The target was an HNH endonuclease signature motif containing protein from Enterobacteriaceae.

Target sequence: MTADIDDIPLDVDDQRKIILRQIKQRRGQKTFRDTLISQAAKCAISGCEIIDILEAAHITAYKNDTHNHISNGLLLRCDMHTLYDLDLFAIDPDSFVIYFAPQIQDKEYVKYHGKKLHVAYKINHGALVERWKRFTEKYALTVVNSLNLTMHV

Starting minibinder sequence: MSEEEKEKEIKELEELAEKIRKLIDEVEEKEGKVEEDSEDMPYLQYQLFWLTLALEAVEKQLAKVKAQ

Folding the sequences together gives this model.
Amino acid sequence: MTADIDDIPLDVDDQRKIILRQIKQRRGQKTFRDTLISQAAKCAISGCEIIDILEAAHITAYKNDTHNHISNGLLLRCDMHTLYDLDLFAIDPDSFVIYFAPQIQDKEYVKYHGKKLHVAYKINHGALVERWKRFTEKYALTVVNSLNLTMHV
Amino acid sequence: MSEEEKEKEIKELEELAEKIRKLIDEVEEKEGKVEEDSEDMPYLQYQLFWLTLALEAVEKQLAKVKAQ
Repeated sequence: MTADIDDIPLDVDDQRKIILRQIKQRRGQKTFRDTLISQAAKCAISGCEIIDILEAAHITAYKNDTHNHISNGLLLRCDMHTLYDLDLFAIDPDSFVIYFAPQIQDKEYVKYHGKKLHVAYKINHGALVERWKRFTEKYALTVVNSLNLTMHV
Repeated sequence: MSEEEKEKEIKELEELAEKIRKLIDEVEEKEGKVEEDSEDMPYLQYQLFWLTLALEAVEKQLAKVKAQ
């Protein structure tokens, strides 16, 4: 949910607080990206070094500034970032091996299935576990359902 | 659940598990015929990963239904 600043009935102090919050959010996001780039200026999956198309991805969905620590981040090519946010791939939290969802059959992406993530910093294990559980449970059922099985949910 | 509905569900799950096992066998046979560096290997491993997880899901549901 987003609020348009023009739709908020503001006095001067309230407007200033909103603007300052927005500035703090932008600075936190820039620092997060800059920190990830300083570790390795490349996509953690593909190795792409074109900085302008690399994005800082959160492993656990962003809720506040505590989620901007690099242990909760991956530097990803923009298409990989979108796929990650859509749960179209996940990372095994113990092996760091990359797995793509069963509907992803394009060779451009399947070629990374079974490859290890390219990171040189410690990733928050619990964050990966949450994504991994959601991913594997969801898509195991998807494969079962495509084989015309009646399953209780 | 009626005993008839339970028996039907068990039979359907067992048939699906057997179908998945046959698919896994086919992928493993293909995997044994390609070189480790083949461009086909990632695709075969991808198929095997998902079929294995699907079989585990079916077997878990089967055990749950039998225990009811």

All structures and outcomes described here were model predictions, not experimental results.

## Candidate 1: Ala57Thr

Benchmarked against the starting binder, the Ala57Thr variant ranked higher for predicted binding and became the reference, the best design so far and the basis for further mutation. In binder helix 2, alanine had only grazed target Ala140 and Val144, whereas threonine packed against Val144, probably filling a small gap. Binder Leu16 and Leu53 also gained contacts with target Met151 and Ala140, respectively.

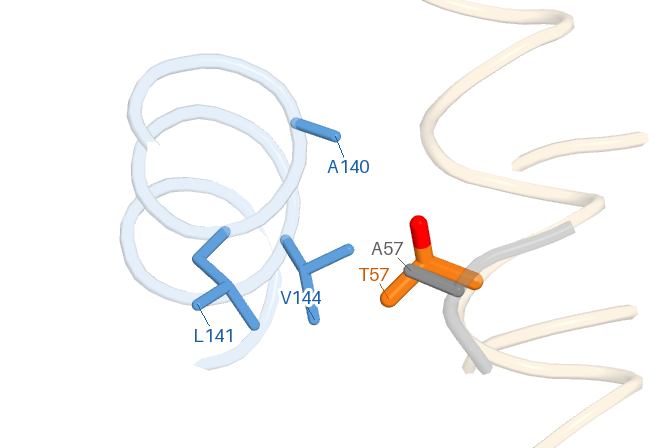
Ala57Thr, with the old side chain in gray, the new one in orange, and target Ala140, Leu141 and Val144 in blue. In every panel, a dashed line is a polar contact in that particular model; the description keeps to bonds found in a majority of the models.

## Candidate 2: Phe49Leu

Following Phe49Leu, the binder was predicted to bind far less tightly than the reference. Phe49, in helix 2, had rested against target Tyr99, His113 and Trp132, and the mutant could not be placed reliably. Leucine presumably lacked the flat ring suited to these aromatic neighbors.

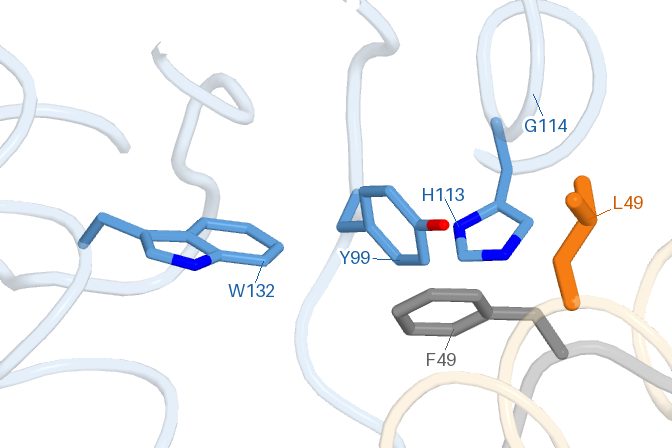
Phe49Leu beside target Tyr99, His113 and Trp132.

## Candidate 3: Trp50Met

The Trp50Met mutant was expected to bind far less avidly than the reference. Trp50, in helix 2, had hydrogen-bonded to the backbone of target Phe100 and packed against Phe100, Ala101, Pro102, Phe135, Tyr139 and Val143. Methionine, which has neither the broad indole surface nor its hydrogen-bond donor, yielded no dependable complex.

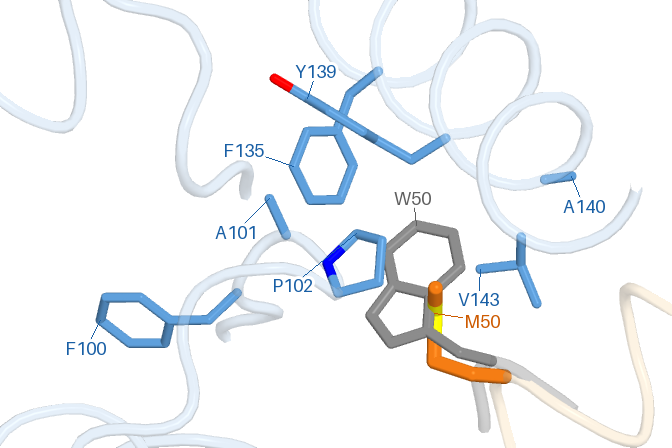
Trp50Met overlaid on the earlier design's pose, with target Phe100, Pro102, Phe135 and Tyr139.

## Candidate 4: Thr57Val

The prediction was that Thr57Val left binding essentially unchanged, so threonine was retained. Both residues packed against target Val144, suggesting that their shared branched shape mattered more than the hydroxyl. Binder Trp50 exchanged target Val143 for Thr136, and binder Leu53 lost target Ala140.

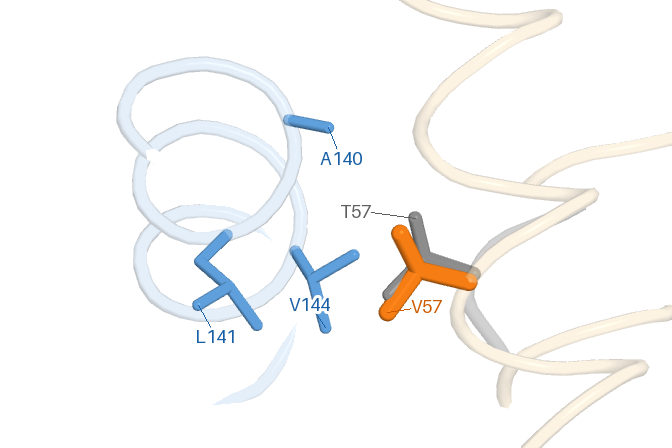
Thr57Val near target Ala140, Leu141 and Val144.

## Candidate 5: Phe49Met

In terms of modelled binding, the Phe49Met variant was severely impaired. Where phenylalanine had engaged target Tyr99, His113 and Trp132, methionine left the binder's position uncertain. A flexible hydrophobic chain of similar volume apparently could not replace the ring.

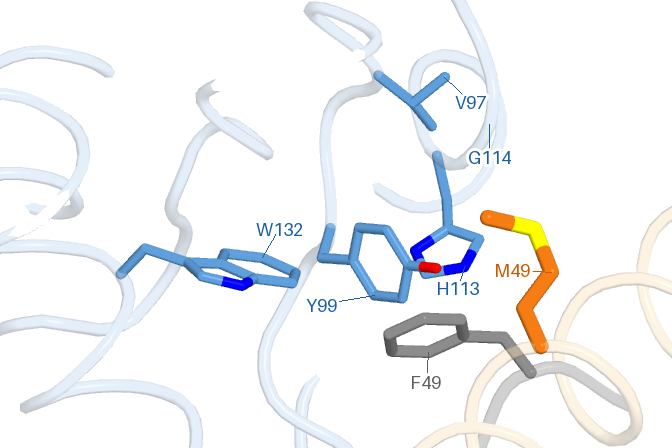
Phe49Met with target Val97, Tyr99, His113 and Trp132.

## Candidate 6: Lys19Leu

Compared with the reference, the Lys19Leu variant ranked higher for predicted binding and was carried forward. Lys19, in helix 1, had made no persistent target contact, while leucine packed against target Met151. Replacing a charged side chain with a nonpolar one probably extended the hydrophobic interface.

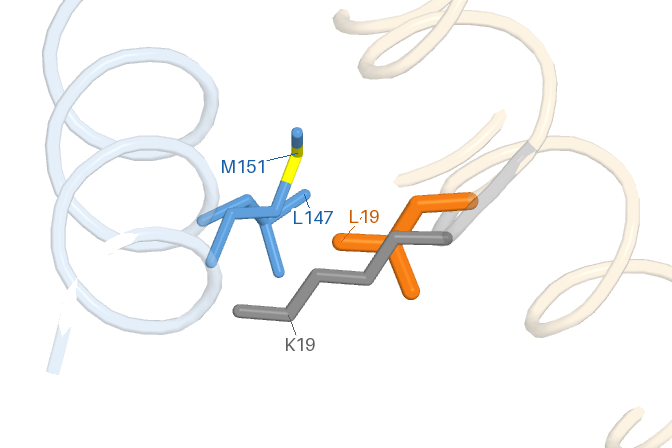
Lys19Leu beside target Leu147 and Met151.

## Candidate 7: Leu16Trp

After Leu16Trp, the binder was predicted to hold the target much less tightly. Leu16, in helix 1, had fitted against target Leu147, Asn148 and Met151, but no reliable arrangement emerged with tryptophan. The indole may have been too bulky for this site.

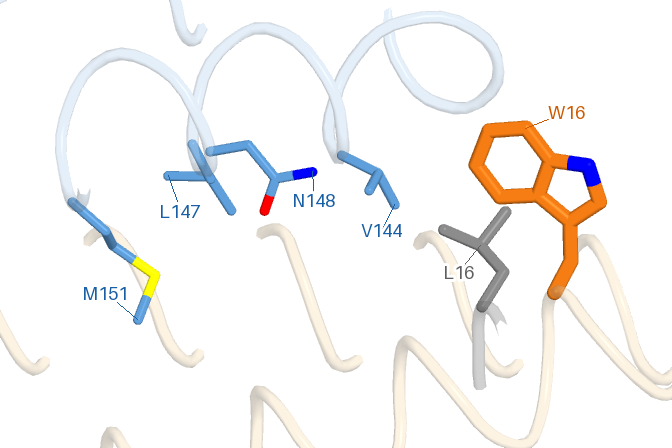
Leu16Trp among target Val144, Leu147, Asn148 and Met151.

## Candidate 8: Phe49Val

The Phe49Val mutant was expected to bind much less avidly than the reference. Its placement was unresolved, and valine, short and non-aromatic, probably could not reproduce phenylalanine's packing with target Tyr99, His113 and Trp132.

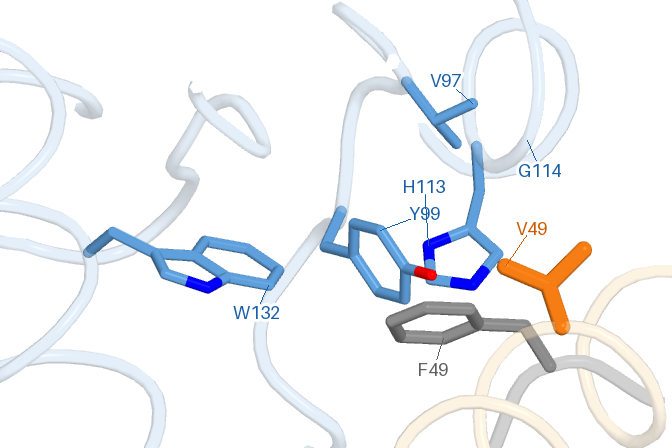
Phe49Val near target Tyr99, His113 and Trp132.

## Candidate 9: Glu15Asn

Modelling suggested that Glu15Asn left binding about the same, and the reference stood. Both side chains at this helix 1 position merely brushed target Met151, consistent with a location at the interface rim.

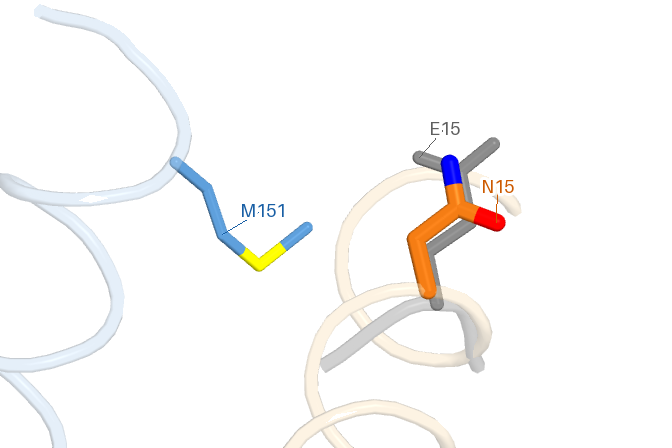
Glu15Asn beside target Met151.

## Candidate 10: Tyr46Leu

In predicted binding, the Tyr46Leu variant was greatly improved, and it became the reference. Tyr46, in helix 2, had packed against target Phe100, Ala101, Pro102, Val110 and His113 and hydrogen-bonded to the backbone of Ala101, Pro102 and Ile104. Leucine kept only the Phe100 and His113 contacts, and binder Trp50 stopped packing against Phe100.

Elsewhere, binder Glu39 gained a salt bridge to target Lys107, binder Pro42 met target Val110, and binder Tyr43 hydrogen-bonded to the backbone of target Gln105. The smaller residue may have let this stretch settle more favorably, or avoided the cost of burying a hydroxyl.

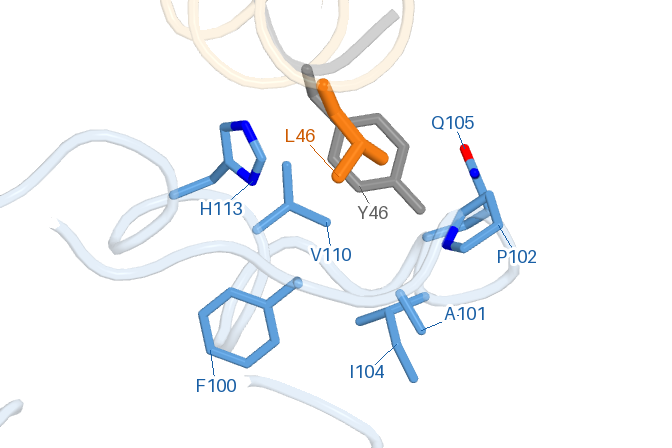
Tyr46Leu with target Phe100, Ala101, Pro102, Ile104, Val110 and His113.

## Candidate 11: Trp50Ile

Benchmarked against the new reference, the Trp50Ile variant ranked lower for predicted binding. Isoleucine contacted target Pro102, Tyr139 and Val143 but lost Ala101, Phe135, Thr136, Ala140 and the hydrogen bond to Phe100. Other contacts shifted, and binder Glu39 lost its salt bridge. As with methionine, a smaller side chain without a donor seemed inadequate.

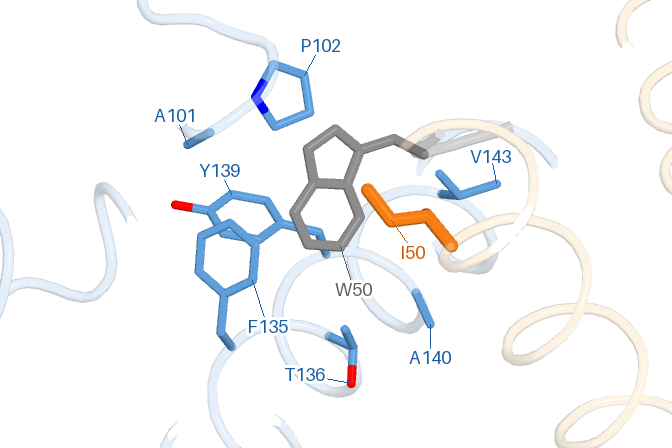
Trp50Ile among target Pro102, Phe135, Tyr139 and Val143.

## Candidate 12: Glu15Arg

Following Glu15Arg, the binder was predicted to bind about as tightly as the reference, which was kept. Arginine packed against target Met151, which glutamate had only skimmed, but neither this contact nor the reversed charge brought an evident benefit.

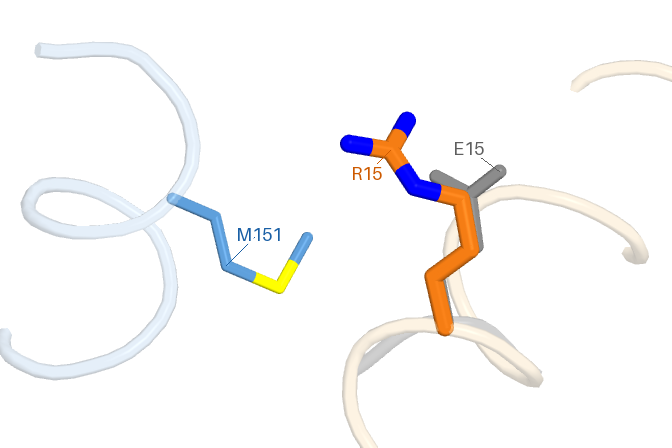
Glu15Arg near target Met151.

## Candidate 13: Glu15Ala

The Glu15Ala mutant was expected to bind much as the reference did and was not adopted. Alanine, like glutamate, scarcely reached target Met151, suggesting that this side chain contributed little.

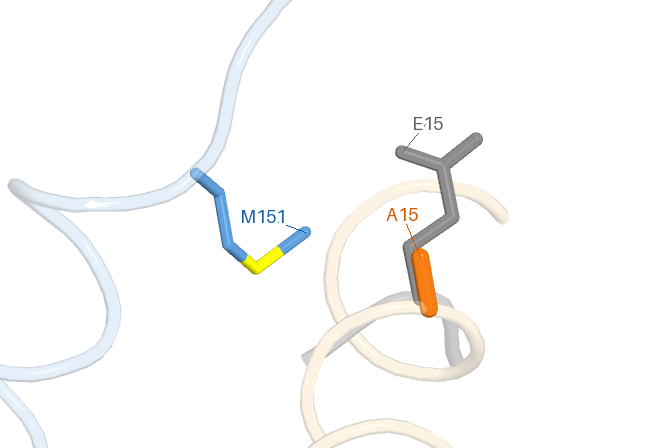
Glu15Ala with target Met151.

## Candidate 14: Phe49Gln

The prediction was that Phe49Gln weakened binding drastically. No trustworthy complex was obtained once a polar amide replaced the ring facing target Tyr99, His113 and Trp132. Together with leucine, methionine and valine, this pointed to a need for aromatic packing.

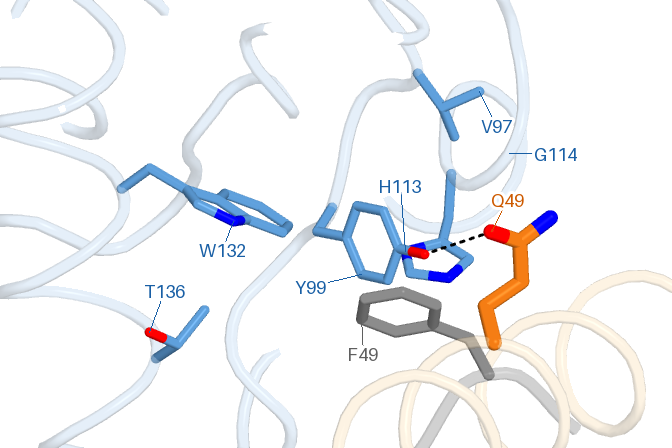
Phe49Gln beside target Tyr99, His113, Trp132 and Thr136.

## Candidate 15: Leu23Trp

In computed binding, the Leu23Trp variant was impaired. Both residues at this helix 1 position lay against target Leu147, so the contacts did not explain the decline.

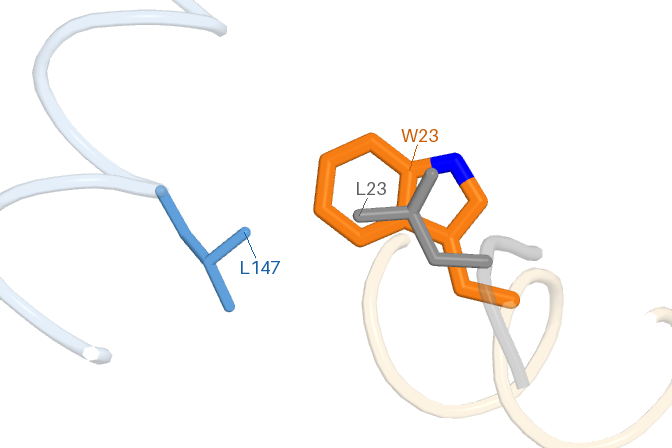
Leu23Trp near target Leu147.

## Candidate 16: Ala54Gly

Set against the reference, the Ala54Gly variant ranked lower for predicted binding. The alanine methyl had packed against target Val143, whereas glycine made only marginal contact with Ala140 and Val144. Glycine may have left a cavity or destabilized binder helix 2.

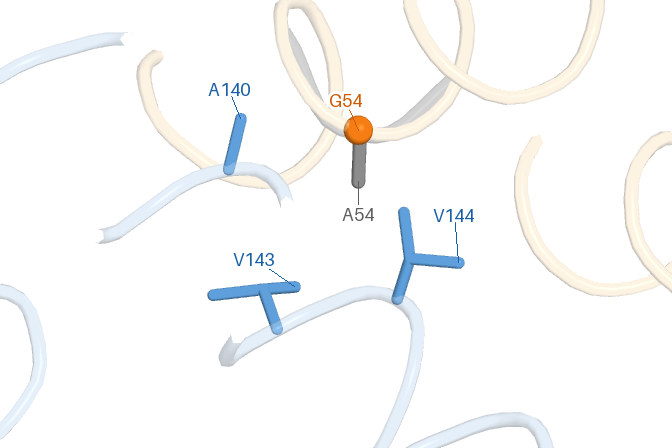
Ala54Gly with target Ala140, Val143 and Val144.

## Candidate 17: Pro42Asp

After Pro42Asp, the binder was predicted to bind about as tightly as before, and proline was retained. At this helix 2 position, aspartate kept proline's contact with target Val110 but not Lys111. Binder Glu39 still touched target Lys107 but lost the salt bridge, at no apparent net cost.

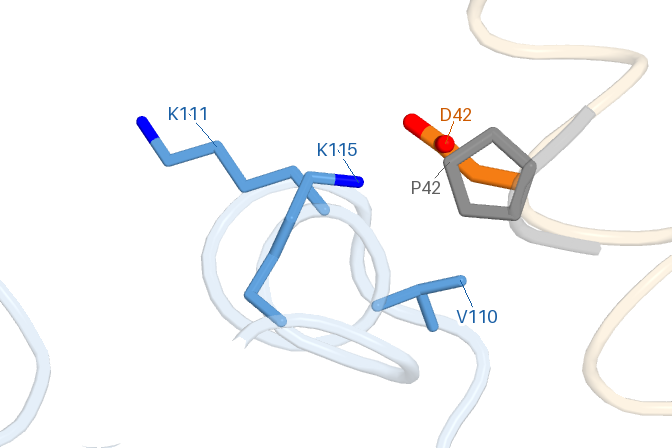
Pro42Asp beside target Val110, Lys111 and Lys115.

## Candidate 18: Pro42Arg

The Pro42Arg mutant was expected to bind about as avidly as the reference and was not adopted. Arginine kept target Val110, traded Lys111 for the like-charged Lys115 and hydrogen-bonded to the His113 backbone. Binder Leu46 gained target Pro102, while target Lys107 lost its salt bridge to binder Glu39 and its backbone hydrogen bond to binder Tyr43. Gains and losses plausibly cancelled.

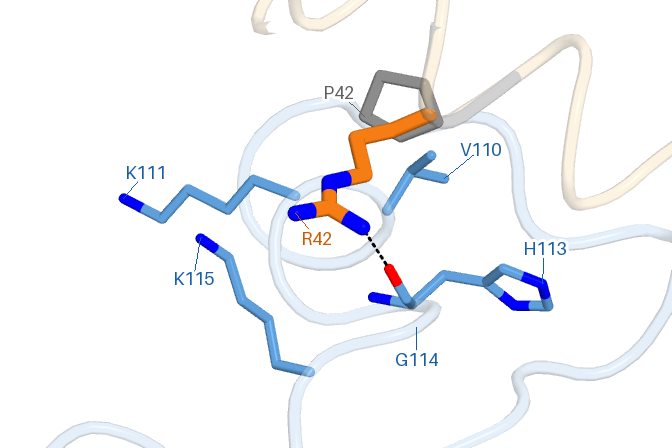
Pro42Arg among target Val110, Lys111, His113 and Lys115.

## Candidate 19: Val58Thr

Modelling suggested that Val58Thr left binding roughly unchanged, and valine was kept. Packing from this helix 2 position against target Val144 dwindled to a slight touch with the more polar threonine, implying that the contact was peripheral.

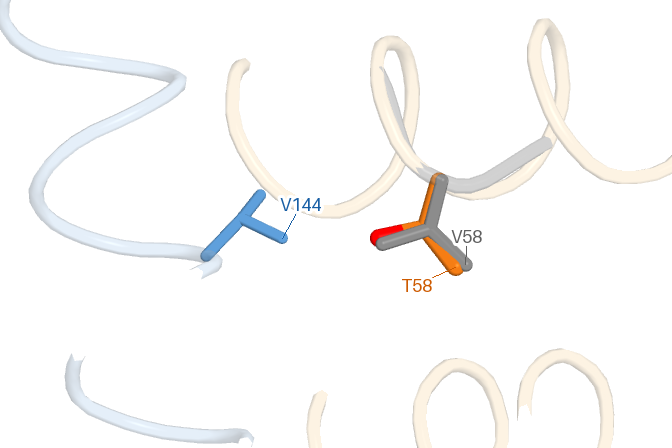
Val58Thr near target Val144.

## Final design and target preferences

The best design was candidate 10, which combined Ala57Thr, Lys19Leu and Tyr46Leu and ranked far above the starting binder for predicted binding.

Final sequence: MSEEEKEKEIKELEELAELIRKLIDEVEEKEGKVEEDSEDMPYLQLQLFWLTLALETVEKQLAKVKAQ

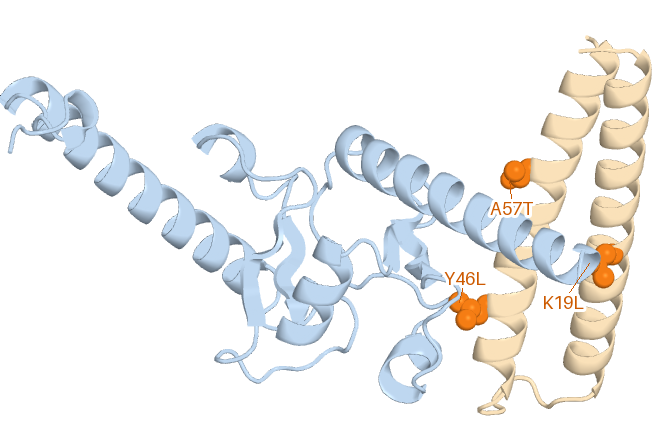
The final complex, with the target in pale blue, the binder in pale orange and the Lys19Leu, Tyr46Leu and Ala57Thr side chains as orange spheres.

The predictions favored a largely hydrophobic interface anchored by aromatic residues in binder helix 2. Phe49 faced target Tyr99, His113 and Trp132, while binder Trp50 combined broad packing with a hydrogen bond to the target Phe100 backbone. Nearby, the binder fared best with leucine rather than tyrosine at 46, alanine rather than glycine at 54, and a small branched residue, threonine or valine, at 57. In helix 1, leucines at 16, 19 and 23 suited the target surface around Leu147 and Met151.

Binder positions 15, 42 and 58 tolerated the mutations tried, and the Glu39 salt bridge appeared dispensable. The predictions argued against non-aromatic replacements at 49 or 50, tryptophan at 16 or 23, and glycine at 54.